Tuning a nanobody against an HD domain-containing protein

The starting design is a 118-residue nanobody modelled against an HD domain-containing protein from a Gemmatimonadota bacterium. It sits across helices and loops of the target, using both its CDR loops and its framework.

Target sequence: MKEHVDPTLANELAEGSPEKKINALFTYMEARGQSHYDEVVTQLEHALQCANLAQLANGDAIQITAALLHDIGHFLMDEHAENADFHTQDFLHEEVGAAYIAPFFIEAVTEPVKLHVPAKRYICTTDSTYYNTLSEASKHSFQLQGGLMSDRERTEFESNPYYQNAVHLRKWDDLAKVKNLETPRLETYRDAVAHCLK

Starting nanobody: EVQLQESGGGLVQAGGSLRLSCAASGSISSIDSMGWYRQAPGKQREVVAVIIWDGETLYVDSVKGRFTISRDNAKNTVYLQMNSLKPEDTAVYYCNVNSQKYGFGIEWGKGTLVTVSS

Backbone model:
């Protein structure tokens, strides 16, 4: 839910040249991404590690940008913690983030961002070895989210043209938590992000 | 809980090969990923290669085609086969894991030094 999210970034993304929009985005992520992702990395470090994994996997500009922005909902929620129900589960951040950037970024980016949380159920359904990698807390949340996907749910997920990108993004998201790791900086991704602006 | 120990480093001439090993004190079969990282003098630690739970391997561009990461679950060991070594590969090499199950922030070990002479 976006009801108390300050629209400052969105206002800057709505106008100006692509360069100014990307400058605003990167400035925002630098300024707001210094809070901890929960454990050993900041929100910005997590985003950069995720984008780096996409790059190492030979991902295209779309996959790299989706990885870089996949947790933008956490940047937005962390900025306004007092005004939002932030004790709700992770699945809200992907919806908030995807909805916030959807006016400015192509669907090929925003759909994987939206889907990367449901992708957990999908991967557990299609590959049982993935379930064994989950923490006990993640196994519990998996069951609360509905457990294995039914055949209908699986078919519906697969009907999204970007579902494979969401699956790849989920894998990188799970891995982007290495302490004290050097990654390329935001500026490395400028061209990829520019490719994905509407 | 998993503890990791690197070995196999040494001095080698350019064009040579080394095989690094990373022994684990616990099972590696359920870990999300294992990776090799390196820190050259005066630089920060960077990723070299990652192997993920489904067997997919990822490599930094500078080592693609020369380095191969692999894992042996029976021995609880991850390997980095380094061929066609270059002086630019000189660094301390570290292994680490990423695991939702065993937690994040496993402290870096001492690593193993690889020196490639020209």
């Amino acid at each position: 839910m976006k009801e108390h999210v300050d629209p400052t970034l969105a206002n800057e993304l709505a106008e100006g040249s692509p360069e100014k929009k990307i400058n605003a985005l990167f400035t925002y992520m630098e300024a707001r991404g210094q809070s901890h992702y929960d454990e050993v990395v900041t929100q910005l470090e997590h985003a950069l590690q995720c984008a780096n994994l996409a790059q190492l996997a030979n991902g295209d500009a779309i996959q790299i940008t989706a990885a870089l922005l996949h947790d933008i909902g956490h940047f937005l929620m962390d900025e306004h913690a007092e005004n939002a129900d932030f004790h709700t589960q992770d699945f809200l951040h992907e919806e908030v983030g995807a909805a916030y950037i959807a006016p400015f970024f192509i669907e090929a980016v925003t759909e994987p961002v939206k889907l990367h949380v449901p992708a957990k159920r999908y991967i557990c359904t299609t590959d049982s070895t993935y379930y064994n990698t989950l923490s006990e807390a993640s196994k519990h949340s998996f069951q609360l989210q509905g457990g294995l996907m039914s055949d209908r749910e699986r078919t519906e997920f697969e009907s999204n043209p970007y579902y494979q990108n969401a699956v790849h993004l989920r894998k990188w998201d799970d891995l982007a938590k290495v302490k004290n790791l050097e990654t390329p900086r935001l500026e490395t991704y400028r061209d990829a992000v520019a490719h994905c602006l509407k | 809980e998993v503890q990791l120990q690197e070995s196999g480093g040494g001095l080698v001439q350019a064009g040579g090969s080394l095989r690094l090993s990373c022994a684990a004190s616990g099972s590696i079969s359920s870990i999300d990923s294992m990776g090799w990282y390196r820190q050259a003098p005066g630089k920060q630690r960077e990723v070299v290669a990652v192997i993920i739970w489904d067997g997919e391997t990822l490599y930094v561009d500078s080592v693609k085609g020369r380095f191969t990461i692999s894992r042996d679950n029976a021995k609880n060991t991850v390997y980095l086969q380094m061929n066609s070594l270059k002086p630019e590969d000189t660094a301390v090499y570290y292994c680490n894991v990423n695991s939702q199950k065993y937690g994040f922030g496993i402290e870096w070990g001492k690593g193993t030094l690889v020196t490639v002479s020209s």

Numbering runs sequentially along each chain, not by an antibody scheme. In the binder's CDR2, Trp53 lies against target Ile123, Asp127, Tyr130 and Thr133, while Asp54 and Glu56 pair with target Lys171. Binder Ser33, Ile52 and Asn98 gather around target Leu175, and Glu107 in CDR3 pairs with target Lys179. The framework reaches target residues including Leu56, Val178 and Leu181.

All structures and effects on binding here are computed from a model's assessment of the interface, not measured. Each variant is compared with the reference, meaning the best design so far.

What does p.Gly103Pro do in the middle of CDR3? Result: it is predicted to stabilize the complex, and it becomes the reference. Glycine has no steady contact, while proline grazes target Glu39 and Val40, and binder Phe104 leaves target Lys177. With so little new contact, the gain may come from proline restricting a flexible loop.

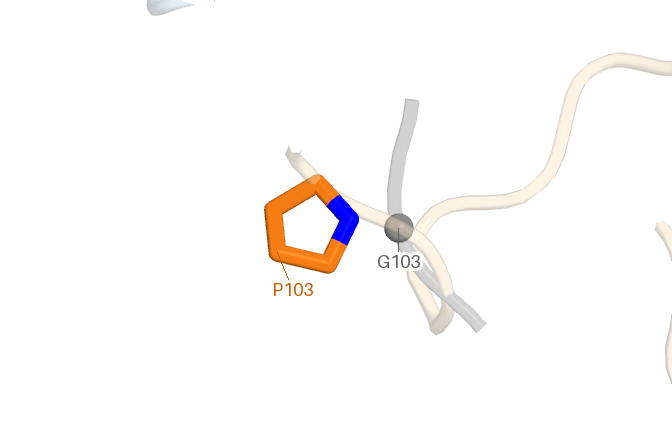
The p.Gly103Pro swap, old residue gray and new orange, with no target residue (blue in these close-ups) near enough to draw. These views use one predicted model apiece and draw its polar contacts as dashes; the text follows the consensus of the predictions, so the two can differ.

How does p.Trp53His, a smaller ring in CDR2, fare? Result: predicted affinity falls. In the reference, tryptophan spans target Ile123, Asp127, Thr129, Tyr130 and Thr133, and histidine keeps only Tyr130 and Thr133. Binder Ile52 and Glu56 also lose their hold on target Lys171. The broad ring probably both covers this patch and steadies its neighbors.

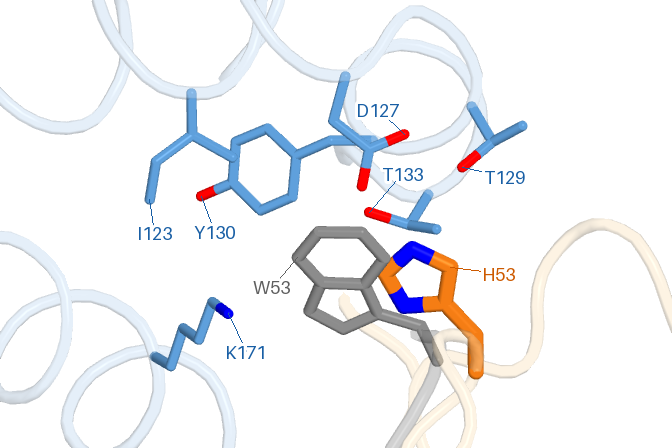
The p.Trp53His swap with target Ile123, Asp127, Thr129, Tyr130, Thr133 and Lys171.

What happens when p.Asn98Lys adds a positive charge to CDR3? Result: the calculation strongly disfavors it. Asparagine rests on target Leu175 and hydrogen bonds to the backbone of Asp174 and Leu175. Lysine gives up those bonds, though it touches target Leu175 and Val178, and binder Phe104 picks up target Val40. A long, charged side chain seems a poor fit where a short amide lies close to the backbone.

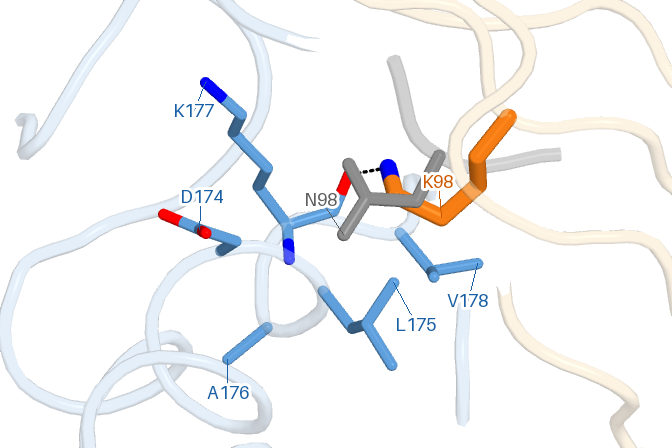
The p.Asn98Lys swap with target Asp174 through Val178.

What about reversing a CDR2 charge with p.Glu56Arg? Result: predicted affinity falls sharply. Glutamate forms a salt bridge with target Lys171, whereas the model cannot place the arginine variant reliably. Trading attraction for repulsion is a likely cause, though the uncertain structure cannot confirm it.

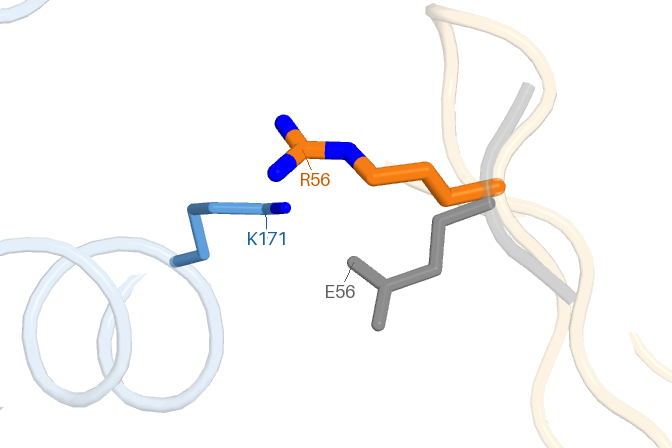
The p.Glu56Arg variant laid onto the reference pose, with target Lys171.

Does p.Ile52Leu, which moves a side-chain branch in CDR2, matter? Result: it is predicted to diminish binding. Both isomers lie against target Lys171 and Leu175, but their surroundings differ. Binder Trp53 trades target Asp127 for Lys171, binder Asn98 loses its bond to the target's Asp174 backbone, and binder Lys64 gains one to the target's Leu56 backbone. Leucine's shape may unsettle the local fit.

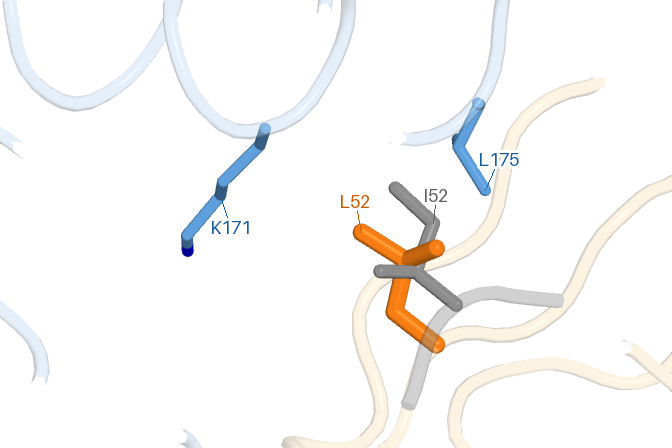
The p.Ile52Leu swap with target Lys171 and Leu175.

What comes of adding a ring to CDR3 with p.Gly105Tyr? Result: predicted affinity is about the same, and the reference stays. Glycine skims target Val40, while tyrosine finds no lasting partner. New packing of binder Tyr37 on target Val178 and binder Gln100 on target Asp174 brings no clear benefit.

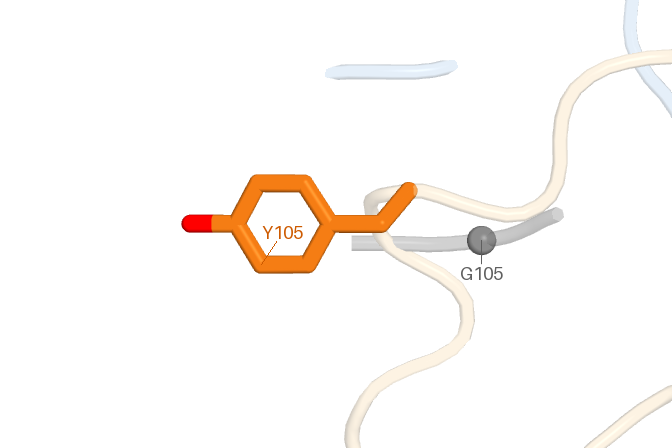
The p.Gly105Tyr swap, with the old binder laid onto the new pose and no target residue close enough to draw.

How does p.Phe104Tyr, adding a hydroxyl in CDR3, compare? Result: the calculation has no real preference, so phenylalanine stays. Packing against target Glu39 gives way to a hydrogen bond from the tyrosine's backbone to target Lys179, while binder Asn98 loses its bond to target Asp174.

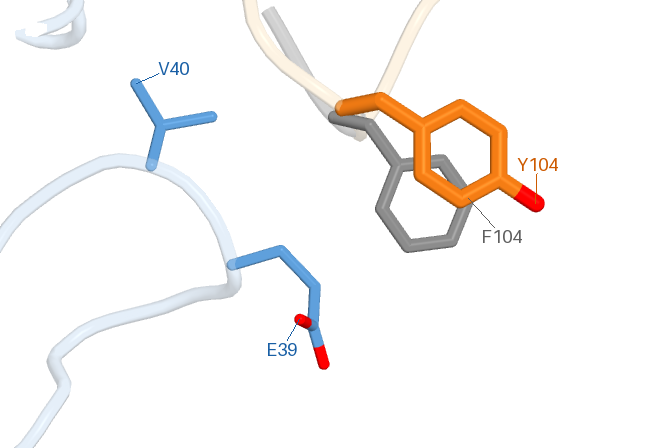
The p.Phe104Tyr swap with target Glu39 and Val40.

And p.Phe104His at the same position? Result: predicted binding is essentially unchanged, and the swap is set aside. Histidine only brushes target Glu39 and Val40, which suggests that phenylalanine's closer contact with Glu39 is worth little.

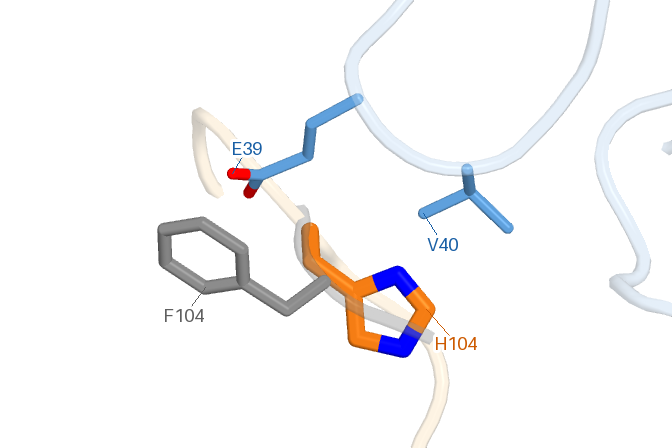
The p.Phe104His swap with target Glu39 and Val40.

What does p.Ile31Ser do in CDR1? Result: it is predicted to boost binding, and it joins Pro103 in the reference. Isoleucine has no stable partner, while serine lightly meets target Asn132 and Thr133. Binder Gln100 gains packing on target Asp174 as binder Asn98 loses its bond there. A small polar group plausibly suits this polar edge better than a hydrophobic one.

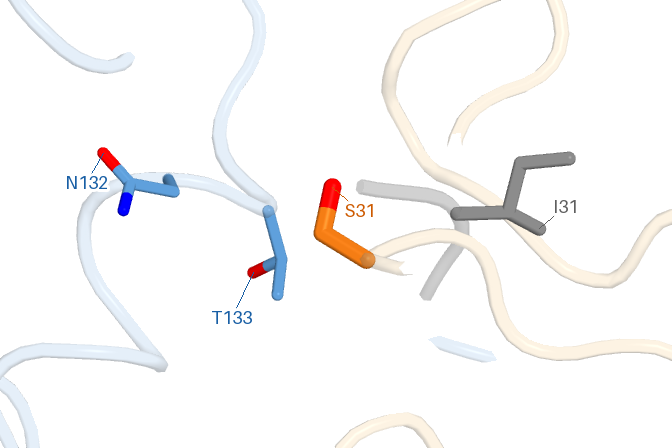
The p.Ile31Ser swap with target Asn132 and Thr133, the old binder laid onto the new pose.

How does a small polar residue fare in CDR2, with p.Ile52Thr? Result: it is predicted to destabilize the complex. Threonine hardly reaches target Lys171 and Leu175, where isoleucine sits snugly, and the pose shifts. Binder Ser29 and Ser31 gain hydrogen bonds to target Thr133, but binder Trp53 loses target Asp127 and Thr133, and binder Val47 loses target Leu56. Taken with the leucine variant, this suggests that position 52 needs both isoleucine's bulk and its shape.

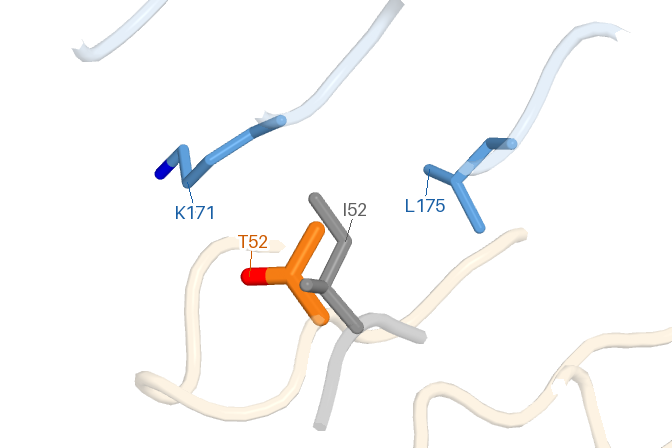
The p.Ile52Thr swap with target Lys171 and Leu175.

What about p.Val97Leu at the base of CDR3? Result: predicted affinity holds level, and valine stays. Either side chain only grazes target Val178. Binder Gln100 gains a hydrogen bond to the target's Ser135 backbone, while binder Val60 slips off target Leu56.

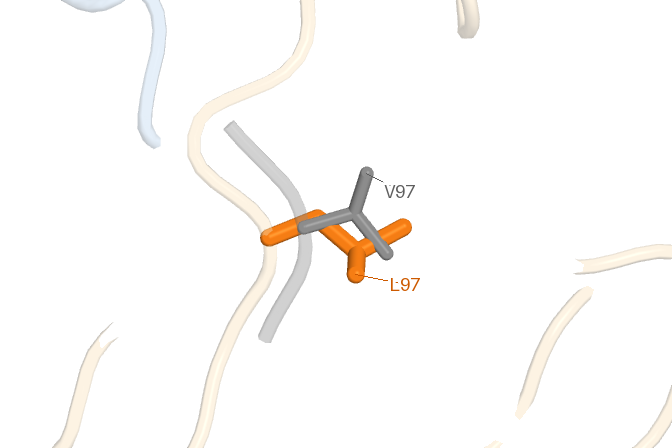
The p.Val97Leu swap, with no target residue close enough to draw.

Does p.Val97Ile behave differently? Result: the calculation rates it about equal to the reference, which stands. The faint contact with target Val178 disappears, so it probably contributes little.

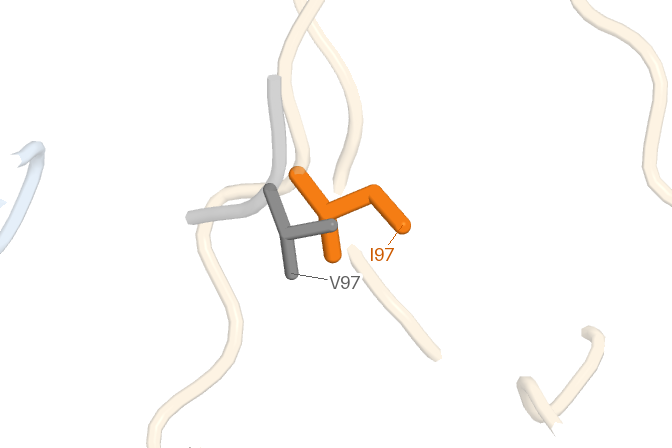
The p.Val97Ile swap, with no target residue in drawing range.

What if p.Phe104Ser removes that CDR3 ring altogether? Result: predicted binding is much the same, and the swap is not kept. Serine gives up the packing on target Glu39, and its backbone hydrogen bonds to target Lys179. The ring appears dispensable.

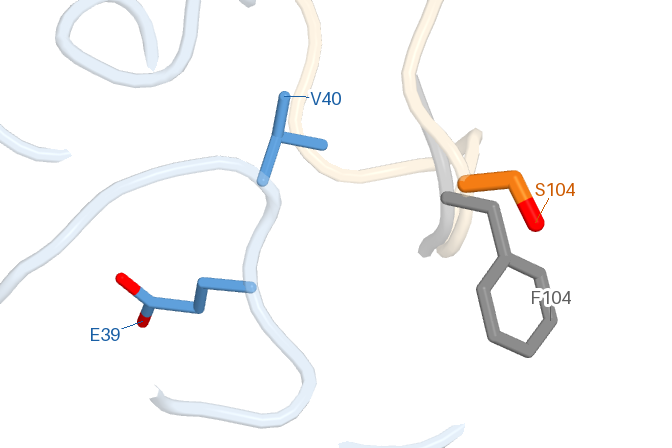
The p.Phe104Ser swap with target Glu39 and Val40.

How does p.Phe104Tyr fare now that the binder carries Ser31? Result: it is again neutral in the calculation, leaving the reference unchanged. Tyrosine keeps the contact with target Glu39 and bonds through its backbone to target Lys179, while binder Val60 loses target Leu56. An extra hydrogen bond need not mean a net gain.

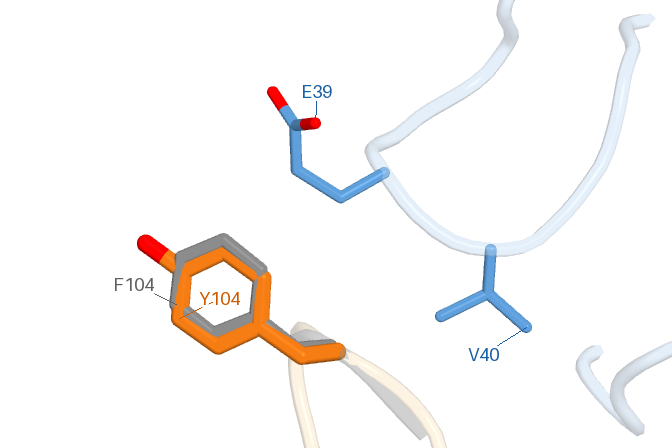
The p.Phe104Tyr swap beside target Glu39 and Val40.

What does p.Tyr102Ile do nearby in CDR3? Result: the calculation disfavors it. Tyrosine only skims target Val40, and isoleucine makes no steady contact. Farther away, binder Val47 and Val60 lose target Leu56, and binder Trp53 loses target Thr133. The local contacts do not explain the drop, but tyrosine may help set how the whole binder sits.

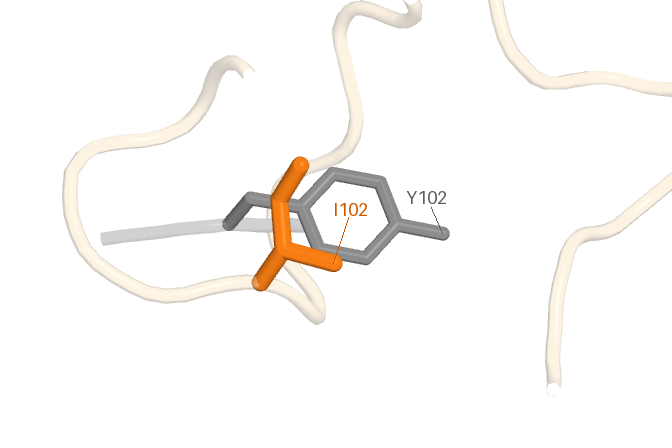
The p.Tyr102Ile swap, with the old binder laid onto the new pose and no target residue near enough to draw.

Does an extra methyl group in CDR1, from p.Ser31Thr, matter? Result: predicted affinity stays about level, and serine remains. Threonine makes the same light contact with target Asn132 and Thr133, consistent with either small polar residue suiting this edge.

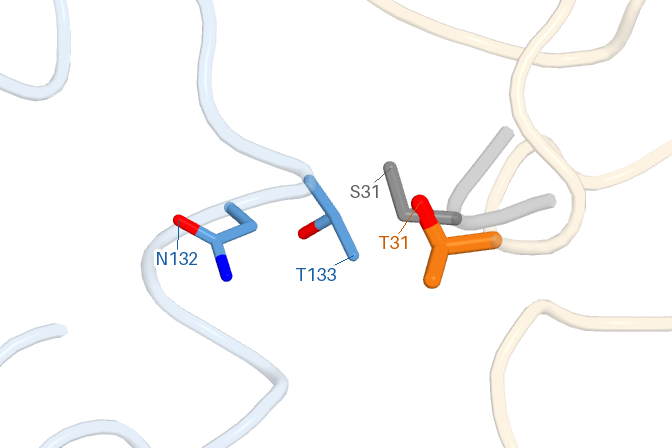
The p.Ser31Thr swap with target Asn132 and Thr133.

What happens when p.Glu107Gln removes a CDR3 charge? Result: it is predicted to diminish binding. Glutamate lies along target Lys179 and forms a salt bridge with it, while glutamine holds no steady contact. Binder Trp108 also loses its hydrogen bond to that lysine's backbone, and new packing of binder Ile106 on target Val178 does not compensate. Since the two side chains are similar in size, charge is the likely cause.

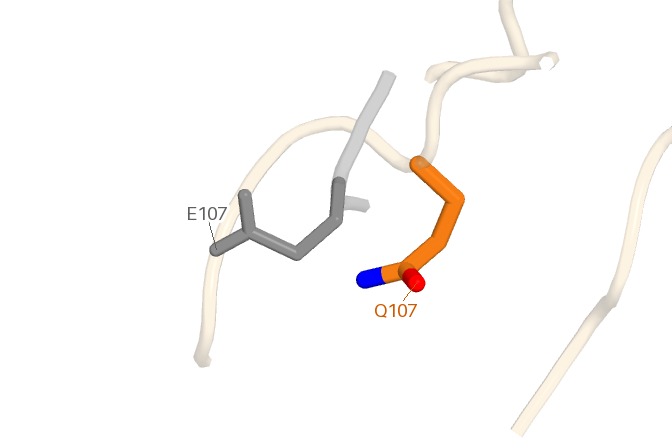
The p.Glu107Gln swap, with the old binder laid onto the new pose and no target residue in drawing range.

The best design overall is p.Ile31Ser + p.Gly103Pro. The calculation strongly favors it over the start and models its interface with confidence.

Final nanobody: EVQLQESGGGLVQAGGSLRLSCAASGSISSSDSMGWYRQAPGKQREVVAVIIWDGETLYVDSVKGRFTISRDNAKNTVYLQMNSLKPEDTAVYYCNVNSQKYPFGIEWGKGTLVTVSS

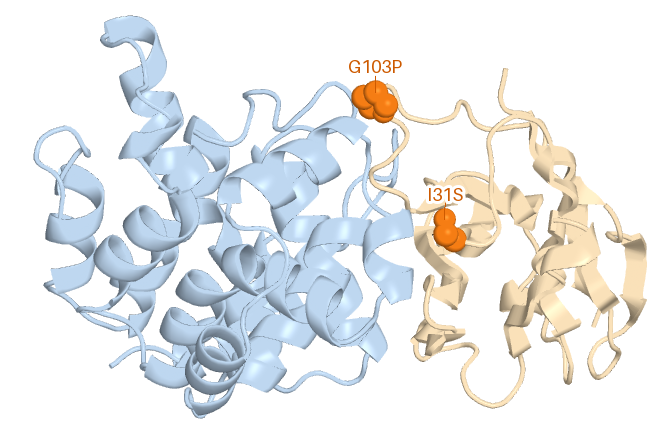
The final complex, target pale blue and binder pale orange, with the side chains from p.Ile31Ser + p.Gly103Pro as orange spheres.

Against this target, the predictions favor acidic binder residues facing the lysines: Glu56, alongside the untested Asp54, at target Lys171, and Glu107 at target Lys179. They favor a broad aromatic at binder position 53 over the patch around target Tyr130, with isoleucine at 52 and a short, neutral asparagine at 98 against target Leu175. Framework contacts around target Leu56 and Val178 complete the modelled interface, though no swap tests them directly.

The predicted gains come at the binder's margins, from a small polar residue at 31 and proline at 103. Positions 97, 104 and 105 tolerate the swaps tried without benefit, while Tyr102 is best kept despite its faint contact. The changes to avoid, by these predictions, are removing or reversing the acidic charges, shrinking Trp53, reshaping Ile52 and putting lysine at 98.